Shaping a minibinder against a DUF1318 protein

An isoleucine sits on a helix of the target, a DUF1318 domain-containing protein from Gammaproteobacteria, with a tyrosine and an alanine nearby and positively charged side chains around them. A 68-residue minibinder lays its third and fourth helices across this patch.

The target sequence: MSTRSLGFALLFGLLALMGGRETLAADLSLSSAKTQGLVGEQYDGYLGRVAGGADVQRLIANVNAKRRAQYQRIAQANNISLAAVEARAGQKTIEKTAPGHLIKLQGQGWRKK

The starting binder: SLEEAIEELLRIVAPGDPDAFERVKRLLIEYVRENPDASALDILAEVGRRVGPEHHPLVIDLSLEFVS

Co-folded model of the target and the binder:
Amino acid sequence: MSTRSLGFALLFGLLALMGGRETLAADLSLSSAKTQGLVGEQYDGYLGRVAGGADVQRLIANVNAKRRAQYQRIAQANNISLAAVEARAGQKTIEKTAPGHLIKLQGQGWRKK
Amino acid sequence: SLEEAIEELLRIVAPGDPDAFERVKRLLIEYVRENPDASALDILAEVGRRVGPEHHPLVIDLSLEFVS
Repeated sequence: MSTRSLGFALLFGLLALMGGRETLAADLSLSSAKTQGLVGEQYDGYLGRVAGGADVQRLIANVNAKRRAQYQRIAQANNISLAAVEARAGQKTIEKTAPGHLIKLQGQGWRKK
Repeated sequence: SLEEAIEELLRIVAPGDPDAFERVKRLLIEYVRENPDASALDILAEVGRRVGPEHHPLVIDLSLEFVS
């Protein structure tokens, strides 16, 4: 199909790699936690705890801290509110959540996608 | 190249008017040269400022995809 899309993906991939991610953590992974039903995606763009103990809470805290920092950067760079970025991120993340993984819509409990 | 990367971004965000395309491309190249420490998020935000408000939702979506 289009070689332009390949060039775009290479640009963003190169920028991500220049971020210097060298280490694989031995901790509980986000993918594994979602598959086990321990965490889920919320309407506000953040992970929530469904089950599990300290390792799950640590995963959530780490992921959500990174997400908040990135949402703040996007909001500042584009001169829009943090809440607007969070809401859009929540919408996109829930849309992309795999069937069978848990989601939490506003005002509701956990349910499978 | 920088020019090719900016062309690709503009095809995704602002397909259309060829005269506006070339003008915005040159402004974005100048921005990156003047701001060598600009992040991908900064560059995407500058794209949004140059291409107009109807493309801002796509700029935000691309920014969110980048930060994974």

Nothing here has been tested at the bench: structures and outcomes alike come from a model.

The isoleucine is target I74, and binder residues L41, I60, S63, L64 and V67 gather around it. The binder's D61 and E65 form salt bridges with target R88 and K96. Each step mutates the template, the best binder so far, and its mutations carry forward only if the variant is predicted to bind better.

What happens with A5->W and S63->Y? Binder A5, in helix 1, has no lasting target contact, while S63, in helix 4, rests against target I74. The pair is predicted to impair binding severely, and the binder can no longer be placed reliably. Tyrosine may be too large for the space beside I74, though tryptophan could also disturb the binder's fold.

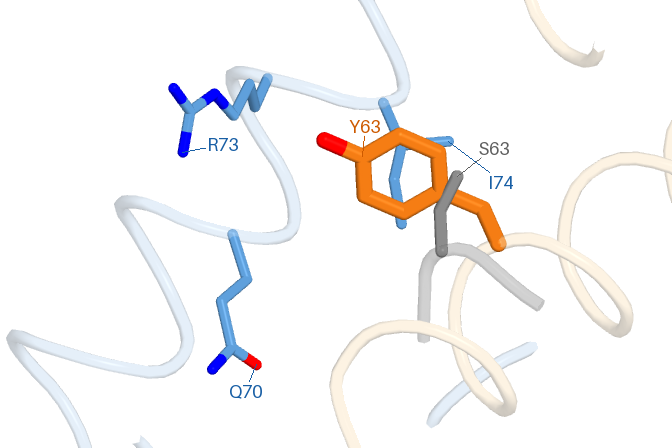
Binder S63->Y near target Q70, R73 and I74, with the old side chain gray, the new one orange and target residues blue. Each close-up shows one of several predicted models, with close polar atoms joined by dashes; a bond that most other predictions lack is treated as absent in the text.

How does A45->S fare? This helix 3 alanine touches target A77. The variant is predicted to bind far worse, and its position on the target becomes uncertain. Serine adds only a hydroxyl, so the likely cost is burying a polar group in a nonpolar contact.

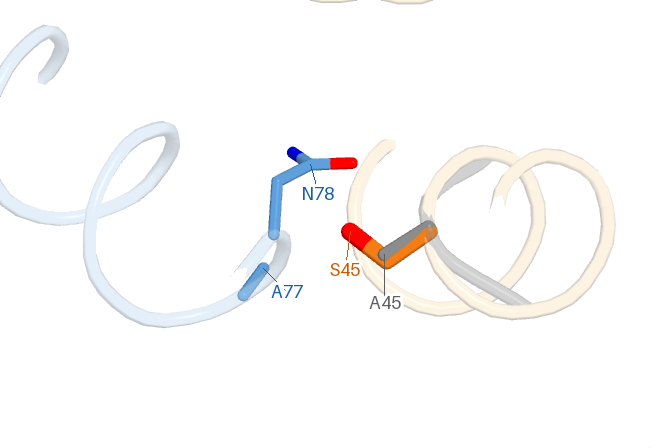
A45->S laid onto the template's pose, beside target A77 and N78.

What about I60->P with F66->M, both in helix 4? Binder I60 nestles among target I74, N78 and I80, and F66 meets target F12 and L15. Predicted binding is much worse, with no dependable arrangement of the complex. Proline tends to break helices and is the natural suspect, but losing the aromatic ring may contribute.

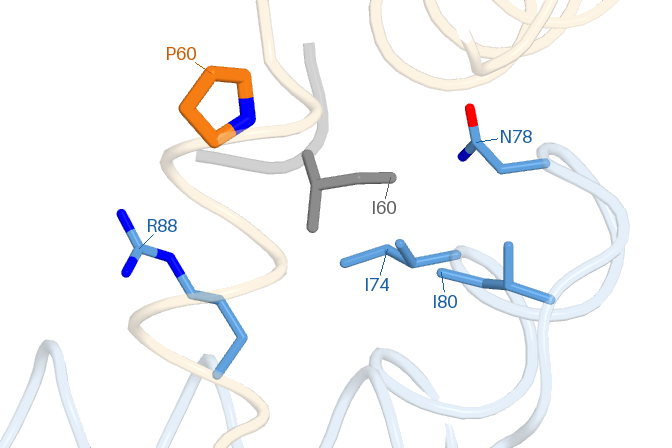
I60->P laid onto the template's pose, among target I74, N78, I80 and R88.

What do L9->I and L41->A do? Binder L9, in helix 1, makes no consistent contact, whereas L41, in helix 3, leans on target R73 and I74. Together they are predicted to impair binding greatly, and no clear binding mode emerges. Alanine probably cannot cover the surface that leucine does, although its effect is not isolated.

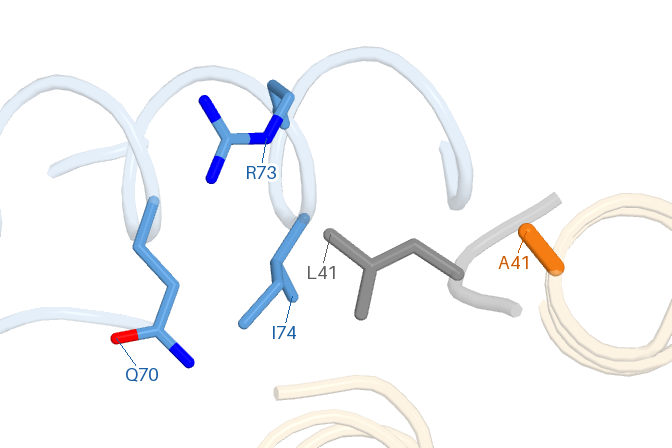
L41->A beside target Q70, R73 and I74.

How does the binder respond to R49->L and L64->R? Its R49, in helix 3, grazes target A77, and its L64, in helix 4, sits among target Y71, I74, R88 and A89. It is predicted to bind far worse and finds no convincing placement. A plausible cause is the new charge at 64, pushed into a largely nonpolar pocket with a positive rim.

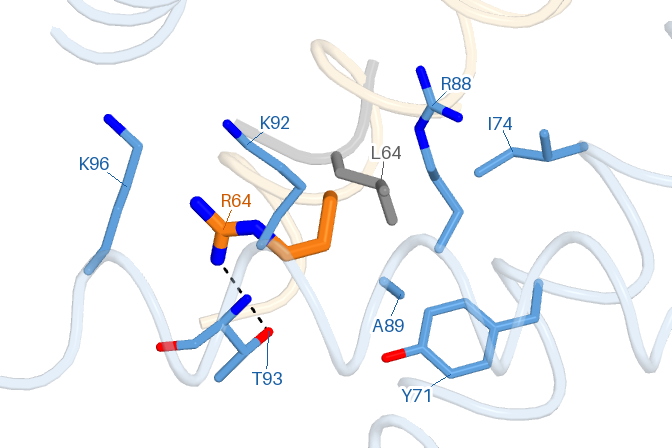
L64->R amid target Y71, I74, R88, A89 and K92.

What does A45->V bring? The alanine facing target A77 now becomes a branched, nonpolar residue. This is predicted to improve binding greatly, and the variant becomes the template. The binder shifts so that V45 meets target R73. Binder D42 gains a salt bridge to that arginine, L41 reaches target Q70 and I43 reaches target M18, while D61 leaves target K92. Given the serine result, nonpolar bulk seems to suit position 45, perhaps by seating the whole helix better.

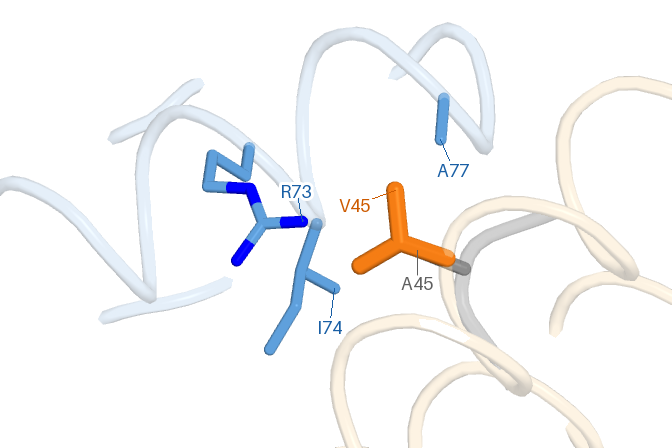
A45->V near target R73, I74 and A77, with the old binder laid onto the new pose.

What follows from S63->G and E65->R? In helix 4 of the template, S63 touches target I74, and E65 pairs with target K92 and K96. The variant is predicted to bind worse. It sits differently, with G63 only brushing target Q70 and I74 and R65 finding no regular partner. Reversing the charge beside the lysines probably hurts, and glycine may also loosen the helix.

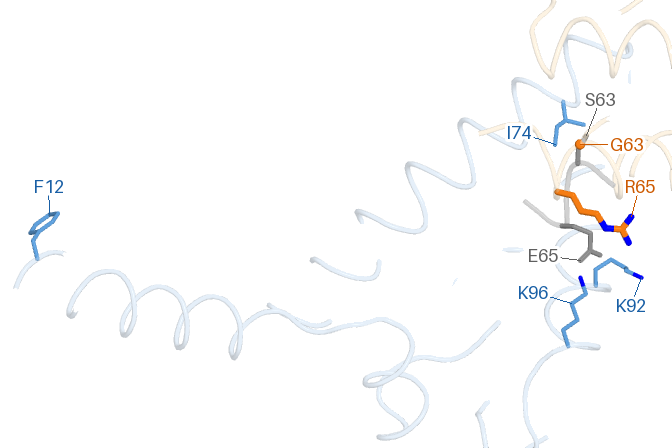
E65->R and S63->G with target F12, I74, K92 and K96.

How do I60->V and V67->I play out? Binder I60 contacts target I74, N78 and I80, and V67, in the tail after helix 4, contacts target R67, Q70 and Y71. Predicted binding is about the same, so the template stays. V60 keeps the same partners, and I67 adds target I74. Both positions appear to tolerate a similar branched side chain, unless a loss and a gain cancel.

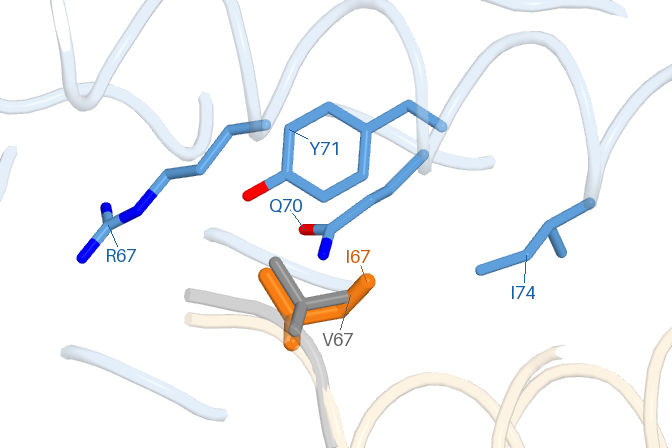
V67->I beside target R67, Q70, Y71 and I74.

And if V67->I comes with H56->R? Binder V67 lies against target R67, Q70 and Y71, while H56, in helix 4, touches target N78 and hydrogen bonds to its backbone. This combination is predicted to impair binding. Both new residues keep those interactions, though binder I43 loses target M18. The previous step casts suspicion on the arginine, but the local contacts do not explain the decline.

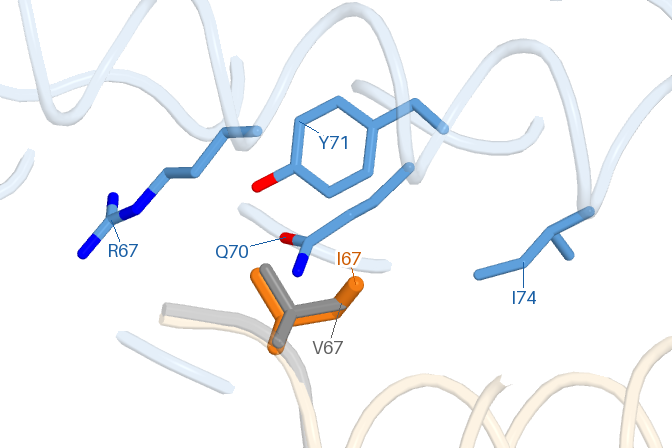
V67->I with target R67, Q70, Y71 and I74.

What is the effect of G48->A? This helix 3 glycine skims target A77 and N78. Predicted binding is essentially unchanged, and the mutation is set aside. The new methyl group rests on A77, and binder E8 and I12 pick up target G7 and F8, respectively. These added contacts apparently contribute little.

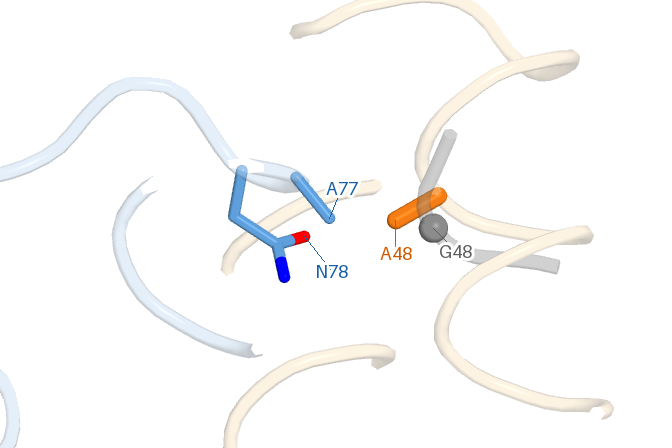
G48->A beside target A77 and N78.

Where do I12->F and H56->I lead? Binder I12, in helix 1, lies by target G7, and H56 holds the backbone of target N78. The variant is predicted to bind much worse, with no trustworthy geometry to inspect. An isoleucine side chain cannot make histidine's hydrogen bond, which may explain the loss, but the larger ring at 12 could matter too.

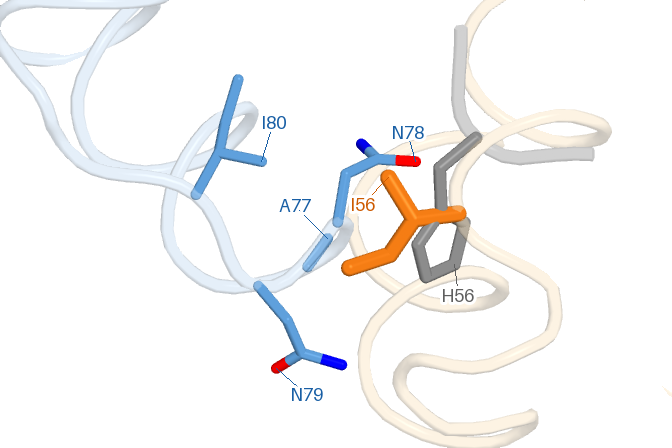
H56->I laid onto the template's pose, near target A77, N78, N79 and I80.

What comes of A5->I and R49->F? In the current template, A5 touches target L14 and R49 touches target A77. The pair is predicted to improve binding, and both mutations join the template. F49 spreads over target Q76 and A77, while I5 makes only glancing contact with L14. An aromatic face may suit this uncharged stretch better than arginine does, though neither mutation is tested alone.

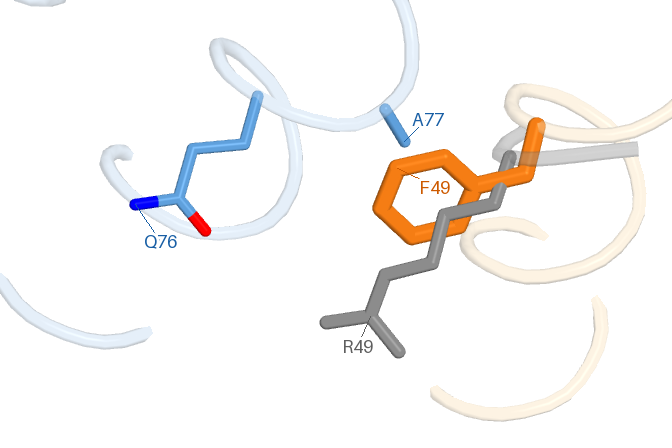
R49->F beside target Q76 and A77.

What if the mutations are D42->Q and V59->N? Binder D42, in helix 3, forms the salt bridge with target R73, and V59, in helix 4, just reaches target N78. Predicted binding is far worse, and the binder's placement is unresolved. Removing the charge opposite R73 is one likely cause, and replacing valine with a polar residue that favors helices poorly is another.

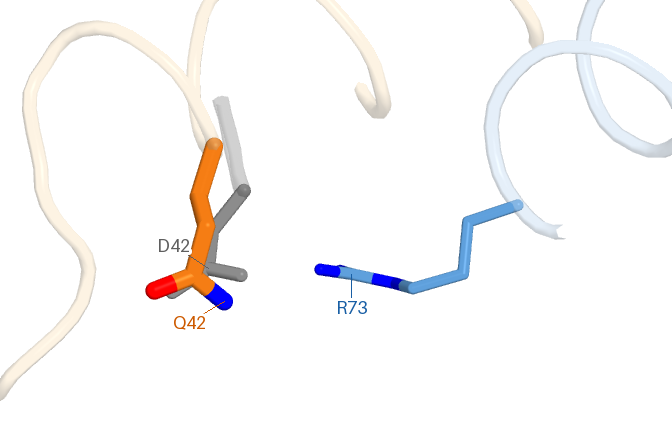
D42->Q laid onto the template's pose, opposite target R73.

How does D61->Q compare? This helix 4 aspartate pairs with target R88. The variant is predicted to bind about as well as the template and is not kept. Q61 gives up the salt bridge and lightly touches target K92, while binder L64 loses target I74. The bridge seems dispensable, perhaps because water competes for these charges.

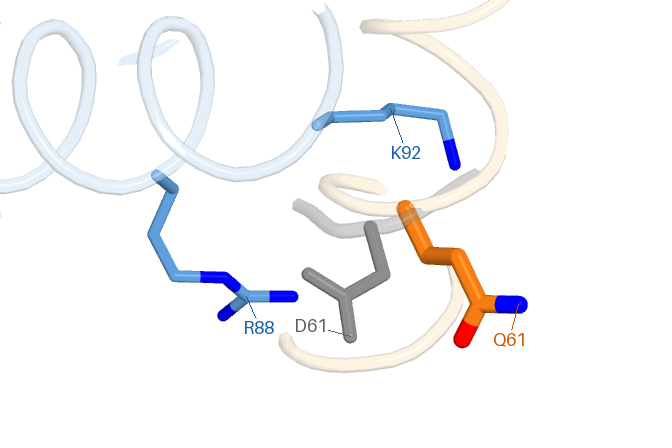
D61->Q near target R88 and K92.

Does side chain length matter in E65->D? The binder's glutamate bridges to target K92 and K96. Predicted binding holds level, and the template keeps E65. Aspartate reaches the same lysines, and binder D61 gains a backbone hydrogen bond with K92. Alongside the earlier arginine variant, this suggests that charge matters more than length here.

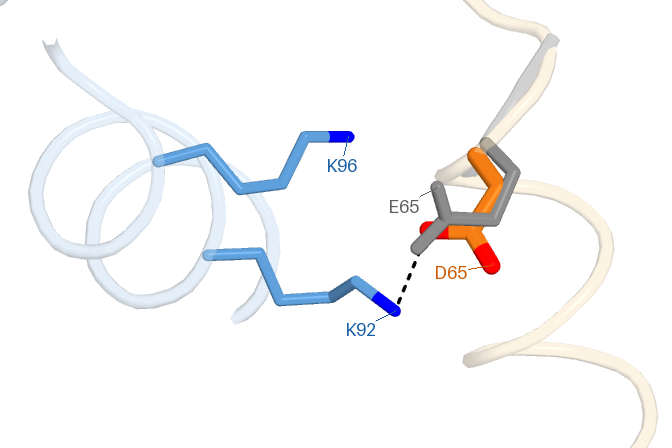
E65->D opposite target K92 and K96.

What happens when L2->V accompanies G48->A? Binder L2, in helix 1, has no persistent target contact, and G48 sits at the fringe of target A77 and N78. The variant is predicted to bind better and becomes the template. V2 still has no regular partner, while A48 settles against A77. The binder shifts: its L41 gains target R73, V45 moves from R73 to A77, and F49 lets go of target Q76. Since G48->A alone makes no clear difference on an earlier template, the gain may depend on V2, on the I5 and F49 added since, or on a combination.

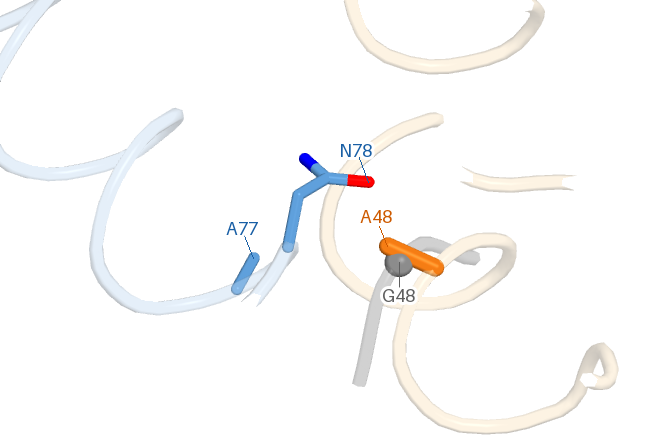
G48->A next to target A77 and N78.

That variant is the best design overall. It carries L2->V, A5->I, A45->V, G48->A and R49->F, and it is predicted to bind far better than the start, with a confidently modelled interface.

Its sequence: SVEEIIEELLRIVAPGDPDAFERVKRLLIEYVRENPDASALDILVEVAFRVGPEHHPLVIDLSLEFVS

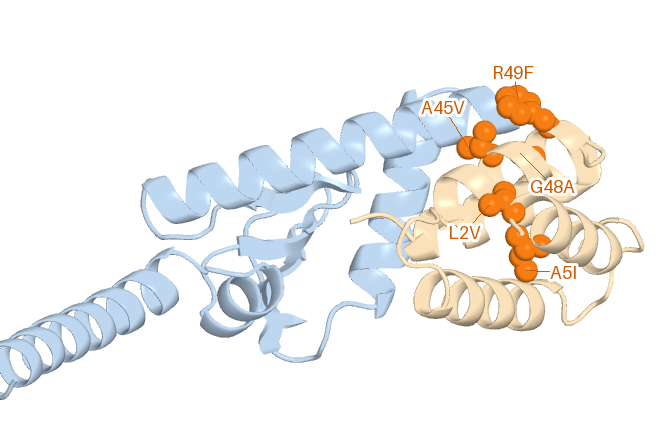
The final complex, with the target pale blue, the binder pale orange and side chains that differ from the start as orange spheres.

The predictions favor a binder that covers target I74 and its neighbors with nonpolar side chains: leucines at binder positions 41 and 64, and isoleucine or valine at 60 and 67. Over target A77 they favor a nonpolar cluster of V45, A48 and F49, with valine at 45 the only mutation that improves predicted binding on its own.

Around that core, they favor acidic residues at binder 42 and 65, facing target R73 and the K92 and K96 pair, and histidine at 56 against the backbone of target N78. The binder's terminal S68 adds hydrogen bonds to target R67 and Q70, while the charge at 61 looks optional. They argue against serine at 45 and, less certainly because these come paired with other mutations, against trimming L41, neutralizing D42, replacing H56, proline at 60, tyrosine or glycine at 63, and positive charge at 64 or 65.